# A nanobody against an Actinoplanes Tim44-like protein

The target is a Tim44-like domain-containing protein from Actinoplanes. Its site combines helices bearing hydrophobic and acidic side chains with neighbouring strands and loops.

Target sequence: MLVSLYDDATEIKRTDPNIVLVEFLGAYLTDRDDQEAELYSCKAGVEFSQLREFRDEVKRVEVNYSVGIVVAWKNLSIQVLGNRATARVDIVRTISGGGEETFDPWKFEMSDEDGWRVCSADPA

Starting nanobody: QLQLVESGGGLVQAGGSMRLSCAASRNIIGYSIGWHRQAPGKQRELVAKIYLDEASYADSVKGRFTISRDNTKNTVYLQMNSLKVEDTAVYYCAALDQFNEVFYWGQGTQVTVSS

This is the structural model for those sequences.
């Protein structure tokens, strides 16, 4: 409460794991902004190597074929158990102007470390 | 965190048109974005929403309102045509989950339709 009285516009609220995951996906996949994504990531022990390769592949396709790829998500489901959560989500890639979509199921592990954070991401 | 700012409201005569804008602080392509409205003395109601290429509308606005997005400007629009006095309300932009529950609200913009 005191934080919202003094600096609410800059406070990152991590009380809802659904919101934290959506913010992470927006930052990491849509904006491709590592610094912003770190704000929603676990403090230690993060495992994003496979998600990084996915993002790198999107970039490679964009460059190699001179296309834009929109990355979004559908079918988000989170199961919370104590201070841990497992999320499943379909990551959707669409080539701009093409109408062609691909769906890739992913699993995210999250932890409540003084607020929810995303710790790992793996193909499901 | 995502921030949403509405603009474009004001006074319009019945039968007129108006376009509302919802500017987002980041890319919103992966978000479900809705326009809600709250008329005086009434509860807030969802009038239109968009997710990717899919739009849906409340029955009271179908055929008159169009929701759209500009992928390059992080902006969602609500085009309102054939406005009626009954459309007078504060209009809110919102980010929604898959159950249409709002997790971010904008500040709202007033639309007043005069006869």
């Amino acid at each position: 409460m005191l934080v919202s009285l003094y600096d609410d516009a800059t406070e990152i609220k991590r009380t809802d794991p659904n919101i934290v995951l959506v913010e992470f996906l927006g930052a990491y996949l849509t904006d491709r902004d590592d610094q912003e994504a770190e704000l929603y990531s676990c403090k230690a022990g993060v495992e994003f190597s496979q998600l990084r390769e996915f993002r790198d592949e999107v970039k490679r396709v964009e460059v190699n074929y001179s296309v834009g790829i929109v990355v979004a998500w559908k079918n988000l489901s989170i199961q919370v158990l104590g201070n841990r959560a497992t999320a499943r989500v379909d990551i959707v890639r669409t080539i701009s102007g093409g109408g062609e979509e691909t769906f890739d199921p992913w699993k995210f592990e999250m932890s409540d470390e003084d607020g929810w954070r995303v710790c790992s991401a793996d193909p499901a | 965190q995502l921030q949403l700012v509405e603009s474009g409201g004001g006074l319009v005569q019945a039968g007129g048109s108006m376009r509302l804008s919802c500017a987002a602080s980041r890319n919103i392509i992966g978000y479900s974005i809705g326009w809600h409205r709250q008329a005086p003395g009434k509860q807030r109601e969802l009038v239109a929403k968009i997710y990717l290429d899919e739009a849906s509308y409340a029955d009271s606005v179908k055929g008159r309102f169009t929701i759209s997005r500009d992928n390059t400007k992080n902006t969602v629009y609500l085009q309102m045509n054939s406005l009626k006095v009954e459309d007078t309300a504060v209009y809110y932009c919102a980010a929604l989950d898959q159950f249409n529950e709002v997790f971010y609200w904008g500040q709202g913009t007033q639309v007043t339709v005069s006869s």

All structures and binding effects here are computed, not measured. Numbering runs sequentially along each chain and follows no antibody scheme. Each mutant makes changes to the running best, initially the starting nanobody, whose binding loops are CDR1, CDR2 and CDR3.

## The helical face and its borders

What does p.Leu52Val + p.Asp53Thr + p.Phe103Ala do to affinity for the target?

Result: It lowers predicted affinity. Binder Phe103 rests against target Ile19, while binder Leu52 only grazes the target and Asp53 has no stable partner. Alanine may leave Ile19 poorly covered, but the mutant cannot be placed reliably, so its contacts are unknown.

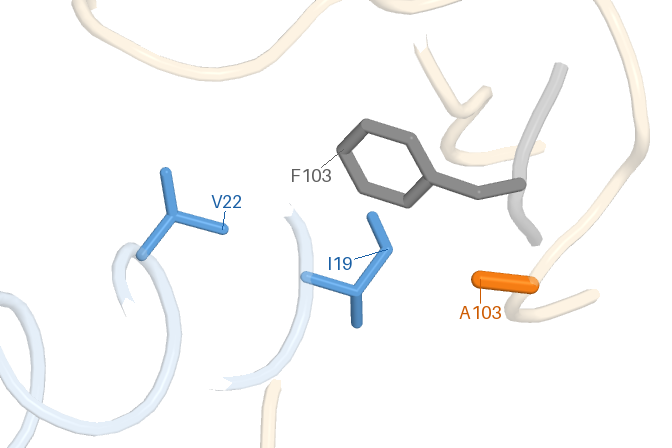
The p.Phe103Ala change near target Ile19 and Val22, with the old side chain gray, the new one orange and target residues blue. These views use one predicted model apiece and draw its polar contacts as dashes; some don't hold up in repeat predictions, and the text doesn't count them.

True or false: p.Arg26Leu + p.Asn27Val + p.Gln98Leu would cost the nanobody some binding.

Result: True, predicted binding falls sharply. Binder Arg26 forms salt bridges with target Glu23 and Glu36, Asn27 touches target Thr30, and Gln98 hydrogen-bonds to the backbone of target Leu76. Hydrocarbon side chains cannot make such polar bonds, which may explain why no dependable complex emerges.

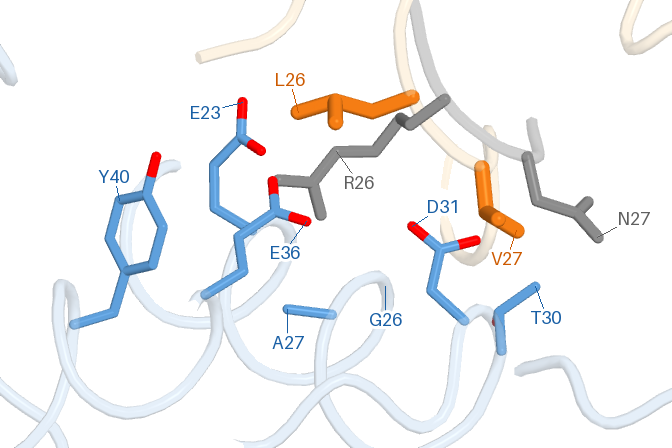
The p.Arg26Leu + p.Asn27Val changes, overlaid on the earlier pose, near target Glu23, Thr30 and Glu36.

Only mutants that improve binding earn a place. Does p.Asn27Phe + p.Gln98Tyr + p.Phe103Val qualify?

Result: It doesn't; predicted binding drops steeply. Bulky rings replace the amides beside target Thr30 and Leu76, and a smaller side chain replaces the ring on target Ile19. The new arrangement is uncertain, and no single change can be blamed.

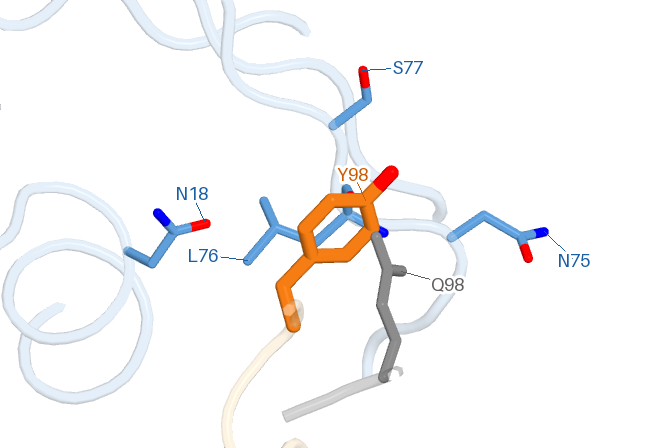
The p.Gln98Tyr change near target Asn18, Asn75, Leu76 and Ser77.

Does p.Arg26Asn + p.Gly30Val + p.Tyr104Phe reduce binding?

Result: Yes, it greatly reduces predicted binding. The mutant, whose placement is unresolved, lacks both the Arg26 charge and the Tyr104 hydroxyl that engage target Glu23. Valine may also crowd the spot where the binder's Gly30 backbone hydrogen-bonds to target Trp73.

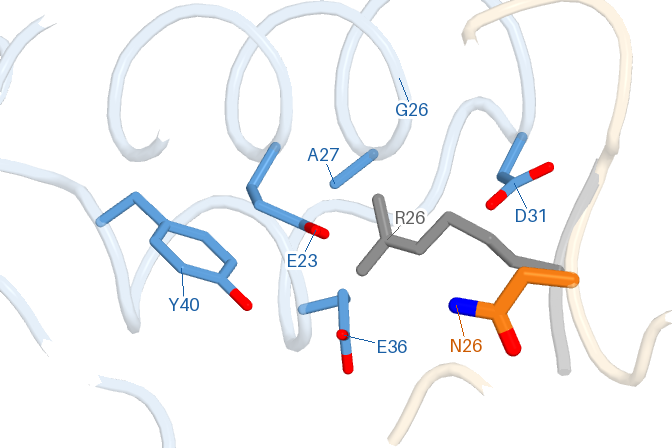
The p.Arg26Asn change near target Glu23, Asp31 and Glu36.

Is binding impaired by p.Asn27Arg + p.Tyr51Arg + p.Tyr104Trp?

Result: Yes, it is predicted to be impaired. Binder Tyr51 bonds to the backbone of target Trp73 and lies against target Lys74, where arginine might be repelled. Tryptophan also lacks the Tyr104 hydroxyl that reaches target Glu23. Without a trustworthy model, both explanations remain inferences.

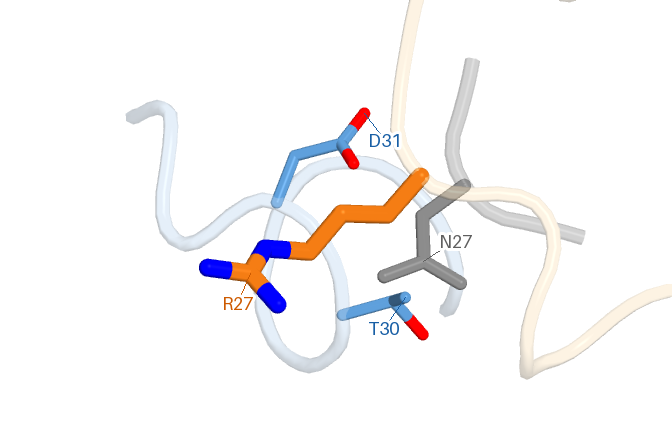
The p.Asn27Arg change near target Thr30 and Asp31.

What does p.Asn27Lys + p.Tyr31Arg + p.Gln98Glu do to affinity?

Result: It lowers computed affinity. Binder Tyr31 covers target Val22 and Trp73 and hydrogen-bonds to target Glu23. The replacement contacts are unclear, but extra positive charge near the target's acids may be a poor trade for aromatic packing.

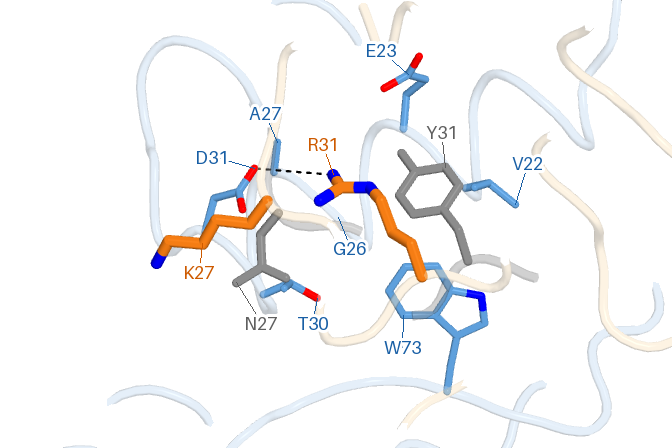
The p.Tyr31Arg + p.Asn27Lys changes near target Val22, Glu23, Asp31 and Trp73.

True or false: p.Arg26Gln alone would cost some binding.

Result: True, and the predicted loss is large. Neutral glutamine cannot keep arginine's salt bridges to target Glu23 and Glu36, and the mutant finds no convincing orientation. The starting design, at least, appears to depend on this arginine.

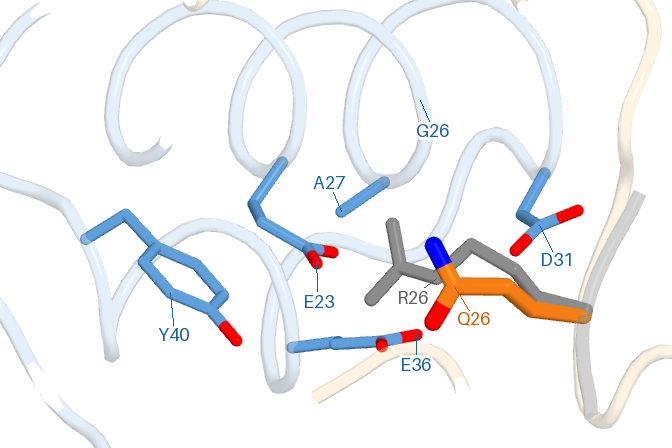
The p.Arg26Gln change, overlaid on the earlier pose, near target Glu23 and Glu36.

With room only for mutants that improve binding, does p.Leu52Ile + p.Phe103Trp + p.Tyr104Leu qualify?

Result: It doesn't; predicted binding goes down. Binder Phe103 and Tyr104 both lean on target Ile19. Reshaping them may disturb that fit, and leucine cannot keep the tyrosine's hydrogen bond to target Glu23, though no reliable structure shows what happens.

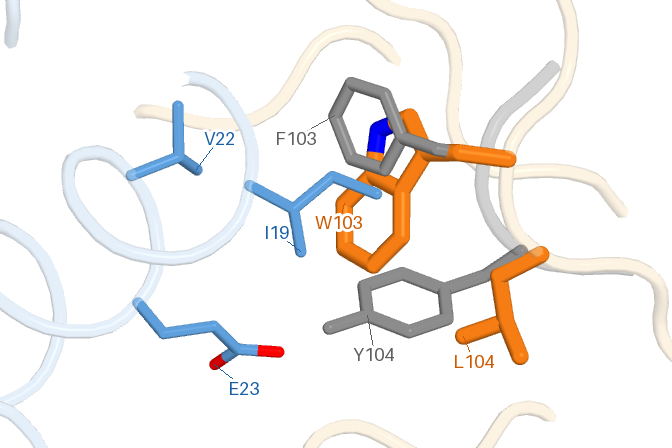
The p.Phe103Trp + p.Tyr104Leu changes near target Ile19, Val22 and Glu23.

## The strand around target Trp73 and its adjoining loop

Does p.Gln98Asp reduce binding?

Result: No, it greatly increases predicted binding, and this mutant becomes the running best. Binder Gln98 bonds to the backbone of target Leu76; Asp98 bonds to the backbones of both Asn75 and Leu76 and sits against target Lys74. A short carboxylate is well suited to accepting backbone hydrogen bonds, and the nearby lysine probably favors its charge. Elsewhere, binder Gln1 trades its bond to target Tyr40 for contacts with Ile12 and Lys13.

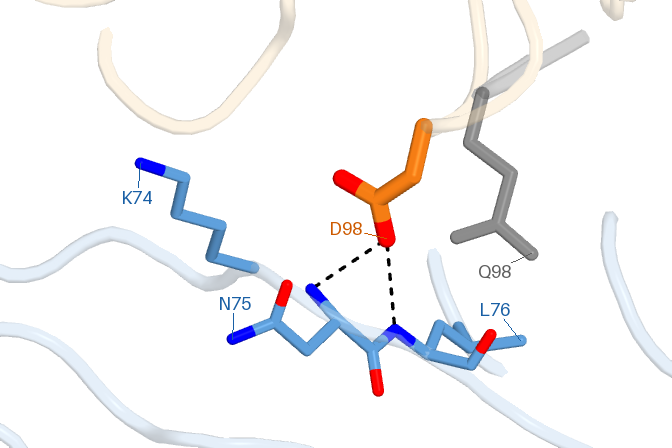
The p.Gln98Asp change near target Lys74, Asn75 and Leu76.

Is binding impaired by p.Arg26Asn + p.Tyr51Trp + p.Ser56Asn?

Result: Not at all; predicted binding is enhanced, and all three changes join the running best. Binder Trp51 keeps the tyrosine's backbone bond to target Trp73 and extends its packing from target Ala72 and Lys74 to Trp73, Val92 and the target's own Phe103. Binder Asn26 replaces the salt bridges with a hydrogen bond to target Glu36, and Asn27 gains one to target Asp31. Binder position 56 has no lasting contact before or after. The larger ring plausibly helps, but its effect is not isolated.

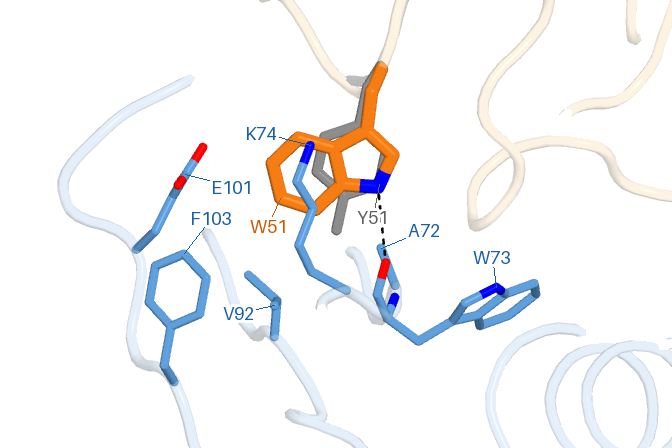
The p.Tyr51Trp change near target Trp73, Lys74, Val92 and Phe103.

What does p.Gly30Met + p.Leu52Val + p.Phe103Thr do to affinity?

Result: It lowers predicted affinity sharply. In the running best, binder Gly30 bonds through its backbone to target Trp73, Leu52 meets target Ala72 and Glu101, and binder Phe103 covers target Asn18, Ile19 and Val22. The mutant has no clear placement; methionine may be too bulky, and threonine too small and polar.

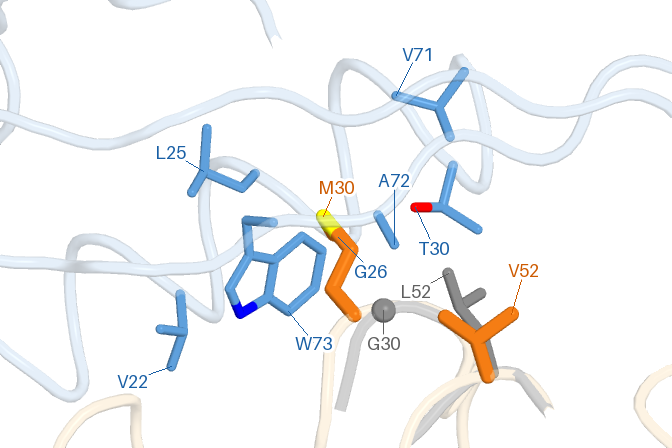
The p.Gly30Met + p.Leu52Val changes, overlaid on the earlier pose, near target Val71, Ala72 and Trp73.

## CDR1 and the neighbouring loops

True or false: p.Asn26Gln + p.Ser32Asn + p.Phe103Leu would cost some binding.

Result: False; it gains predicted binding and becomes the running best. Binder Gln26 hydrogen-bonds to target Glu23 in place of Glu36. Binder Leu103 retains target Ile19 and Val22 but loses Asn18, while position 32 still has no stable partner. Binder Gln1 adds packing with target Lys13 and Tyr40, and CDR1 loses a contact with target Val70. These mixed shifts do not single out a cause. Glutamine at 26, costly in the starting design, is accommodated here, perhaps because Asp98 and Trp51 now support the interface.

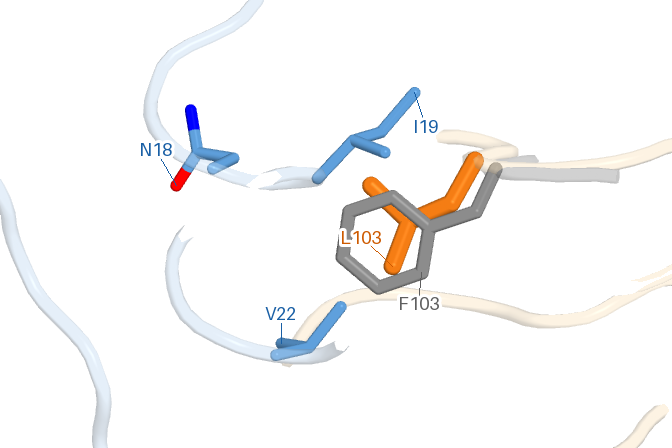
The p.Phe103Leu change near target Asn18, Ile19 and Val22.

If only improved binding counts, does p.Asp97Asn qualify?

Result: It doesn't; predicted binding is about flat, so Asp97 stays. Neither side chain consistently touches the target, which suggests that this charge matters little to the interface.

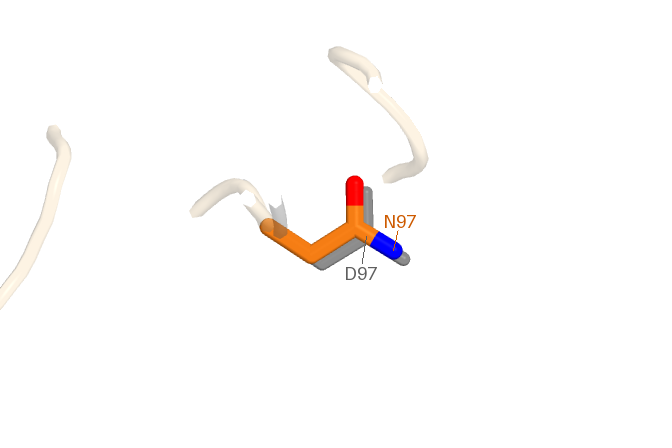
The p.Asp97Asn change, with no target residue close enough to draw.

Does p.Tyr31Leu reduce binding?

Result: Yes, predicted binding is greatly reduced. Binder Tyr31 lies against target Val22 and Trp73, whereas the leucine mutant yields no credible complex. Hydrophobicity alone seems insufficient here; the reach and flat face of the ring probably matter.

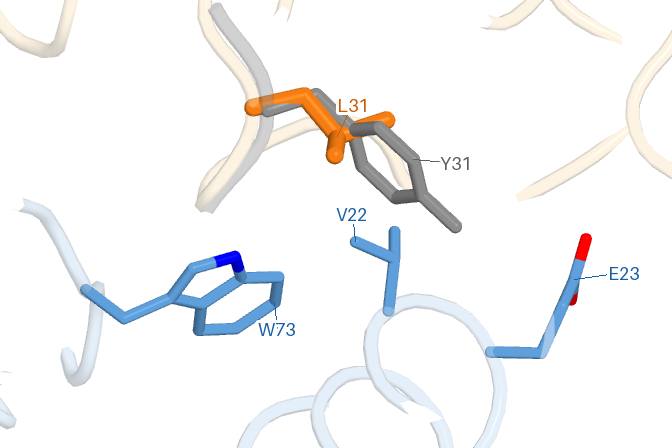
The p.Tyr31Leu change near target Val22, Glu23 and Trp73.

Is binding impaired by p.Gln26Leu + p.Trp51Pro + p.Asp98Pro?

Result: Yes, severely, according to the prediction. The changes remove side chains that hydrogen-bond to target Glu23 and the backbones of Trp73, Asn75 and Leu76, along with tryptophan's broad packing. Prolines may also distort the loops, though the resulting geometry is uncertain.

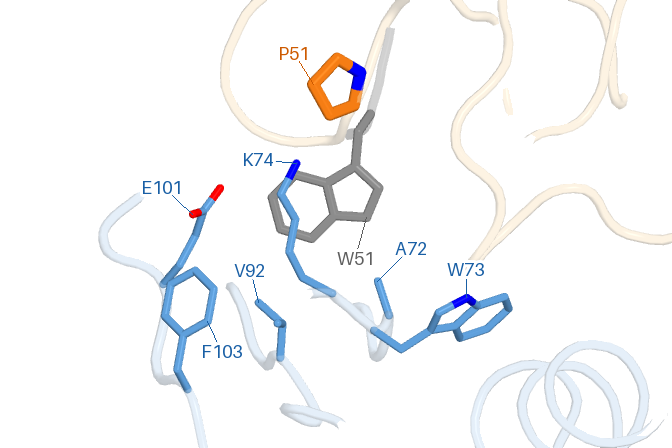
The p.Trp51Pro change, overlaid on the earlier pose, near target Trp73, Lys74, Val92 and Phe103.

What does p.Asn27Pro + p.Ile29Pro + p.Gly30Thr do to affinity?

Result: It lowers computed affinity a great deal. Binder Asn27 bonds to target Asp31, Ile29 rests on target Thr30, and Gly30 skims target Ala72 and Trp73. The mutant cannot be positioned with confidence. Adding prolines while removing a flexible glycine may prevent CDR1 from taking the required shape.

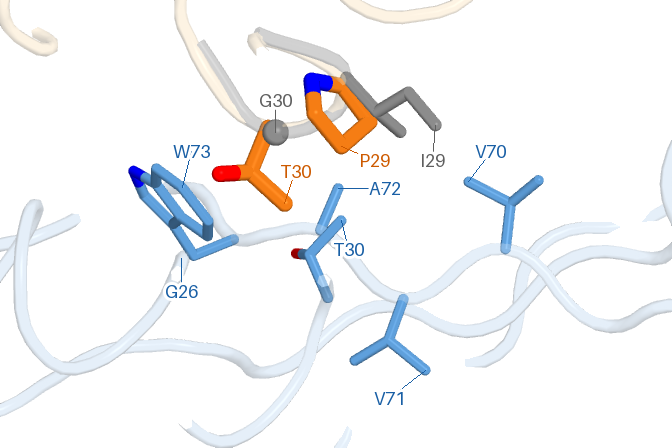
The p.Ile29Pro + p.Gly30Thr changes, overlaid on the earlier pose, near target Thr30, Ala72 and Trp73.

## The whole interface

The best design overall carries p.Arg26Gln + p.Ser32Asn + p.Tyr51Trp + p.Ser56Asn + p.Gln98Asp + p.Phe103Leu. Its predicted binding is far better than the starting nanobody's, and its interface is modelled with confidence.

Final sequence: QLQLVESGGGLVQAGGSMRLSCAASQNIIGYNIGWHRQAPGKQRELVAKIWLDEANYADSVKGRFTISRDNTKNTVYLQMNSLKVEDTAVYYCAALDDFNEVLYWGQGTQVTVSS

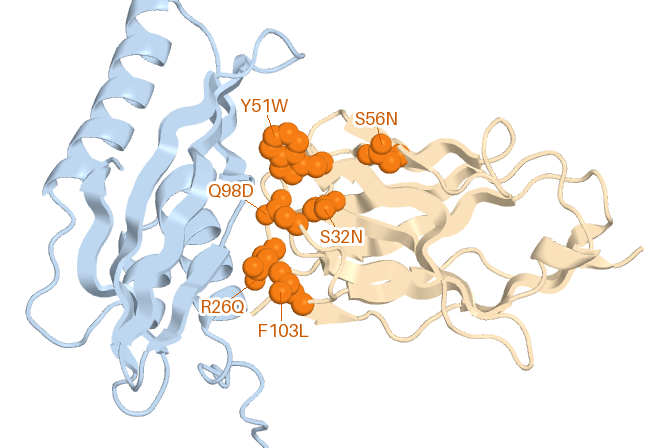
The final complex, with the target pale blue, the binder pale orange and side chains that differ from the start as orange spheres.

The predictions most clearly favor aspartate at binder position 98, bonding to the backbone of target Asn75 and Leu76, and tyrosine at binder 31, covering target Val22 and Trp73. Single changes support both. Combined changes suggest a broad aromatic at binder 51 against the target's strands, leucine or phenylalanine at binder 103 on target Ile19 and Val22, and tyrosine at binder 104 bonding to target Glu23. The target's acidic helical patch appears to suit polar partners at binder 26 and 27, with the need for arginine at 26 depending on the rest of the interface.

The predictions argue against replacing binder Tyr31 with leucine. On the weaker evidence of combined changes, they also disfavor enlarging binder Gly30, putting hydrophobic side chains at binder 26, 27 or 98, shrinking binder 103 below leucine, and introducing prolines into the contacting loops.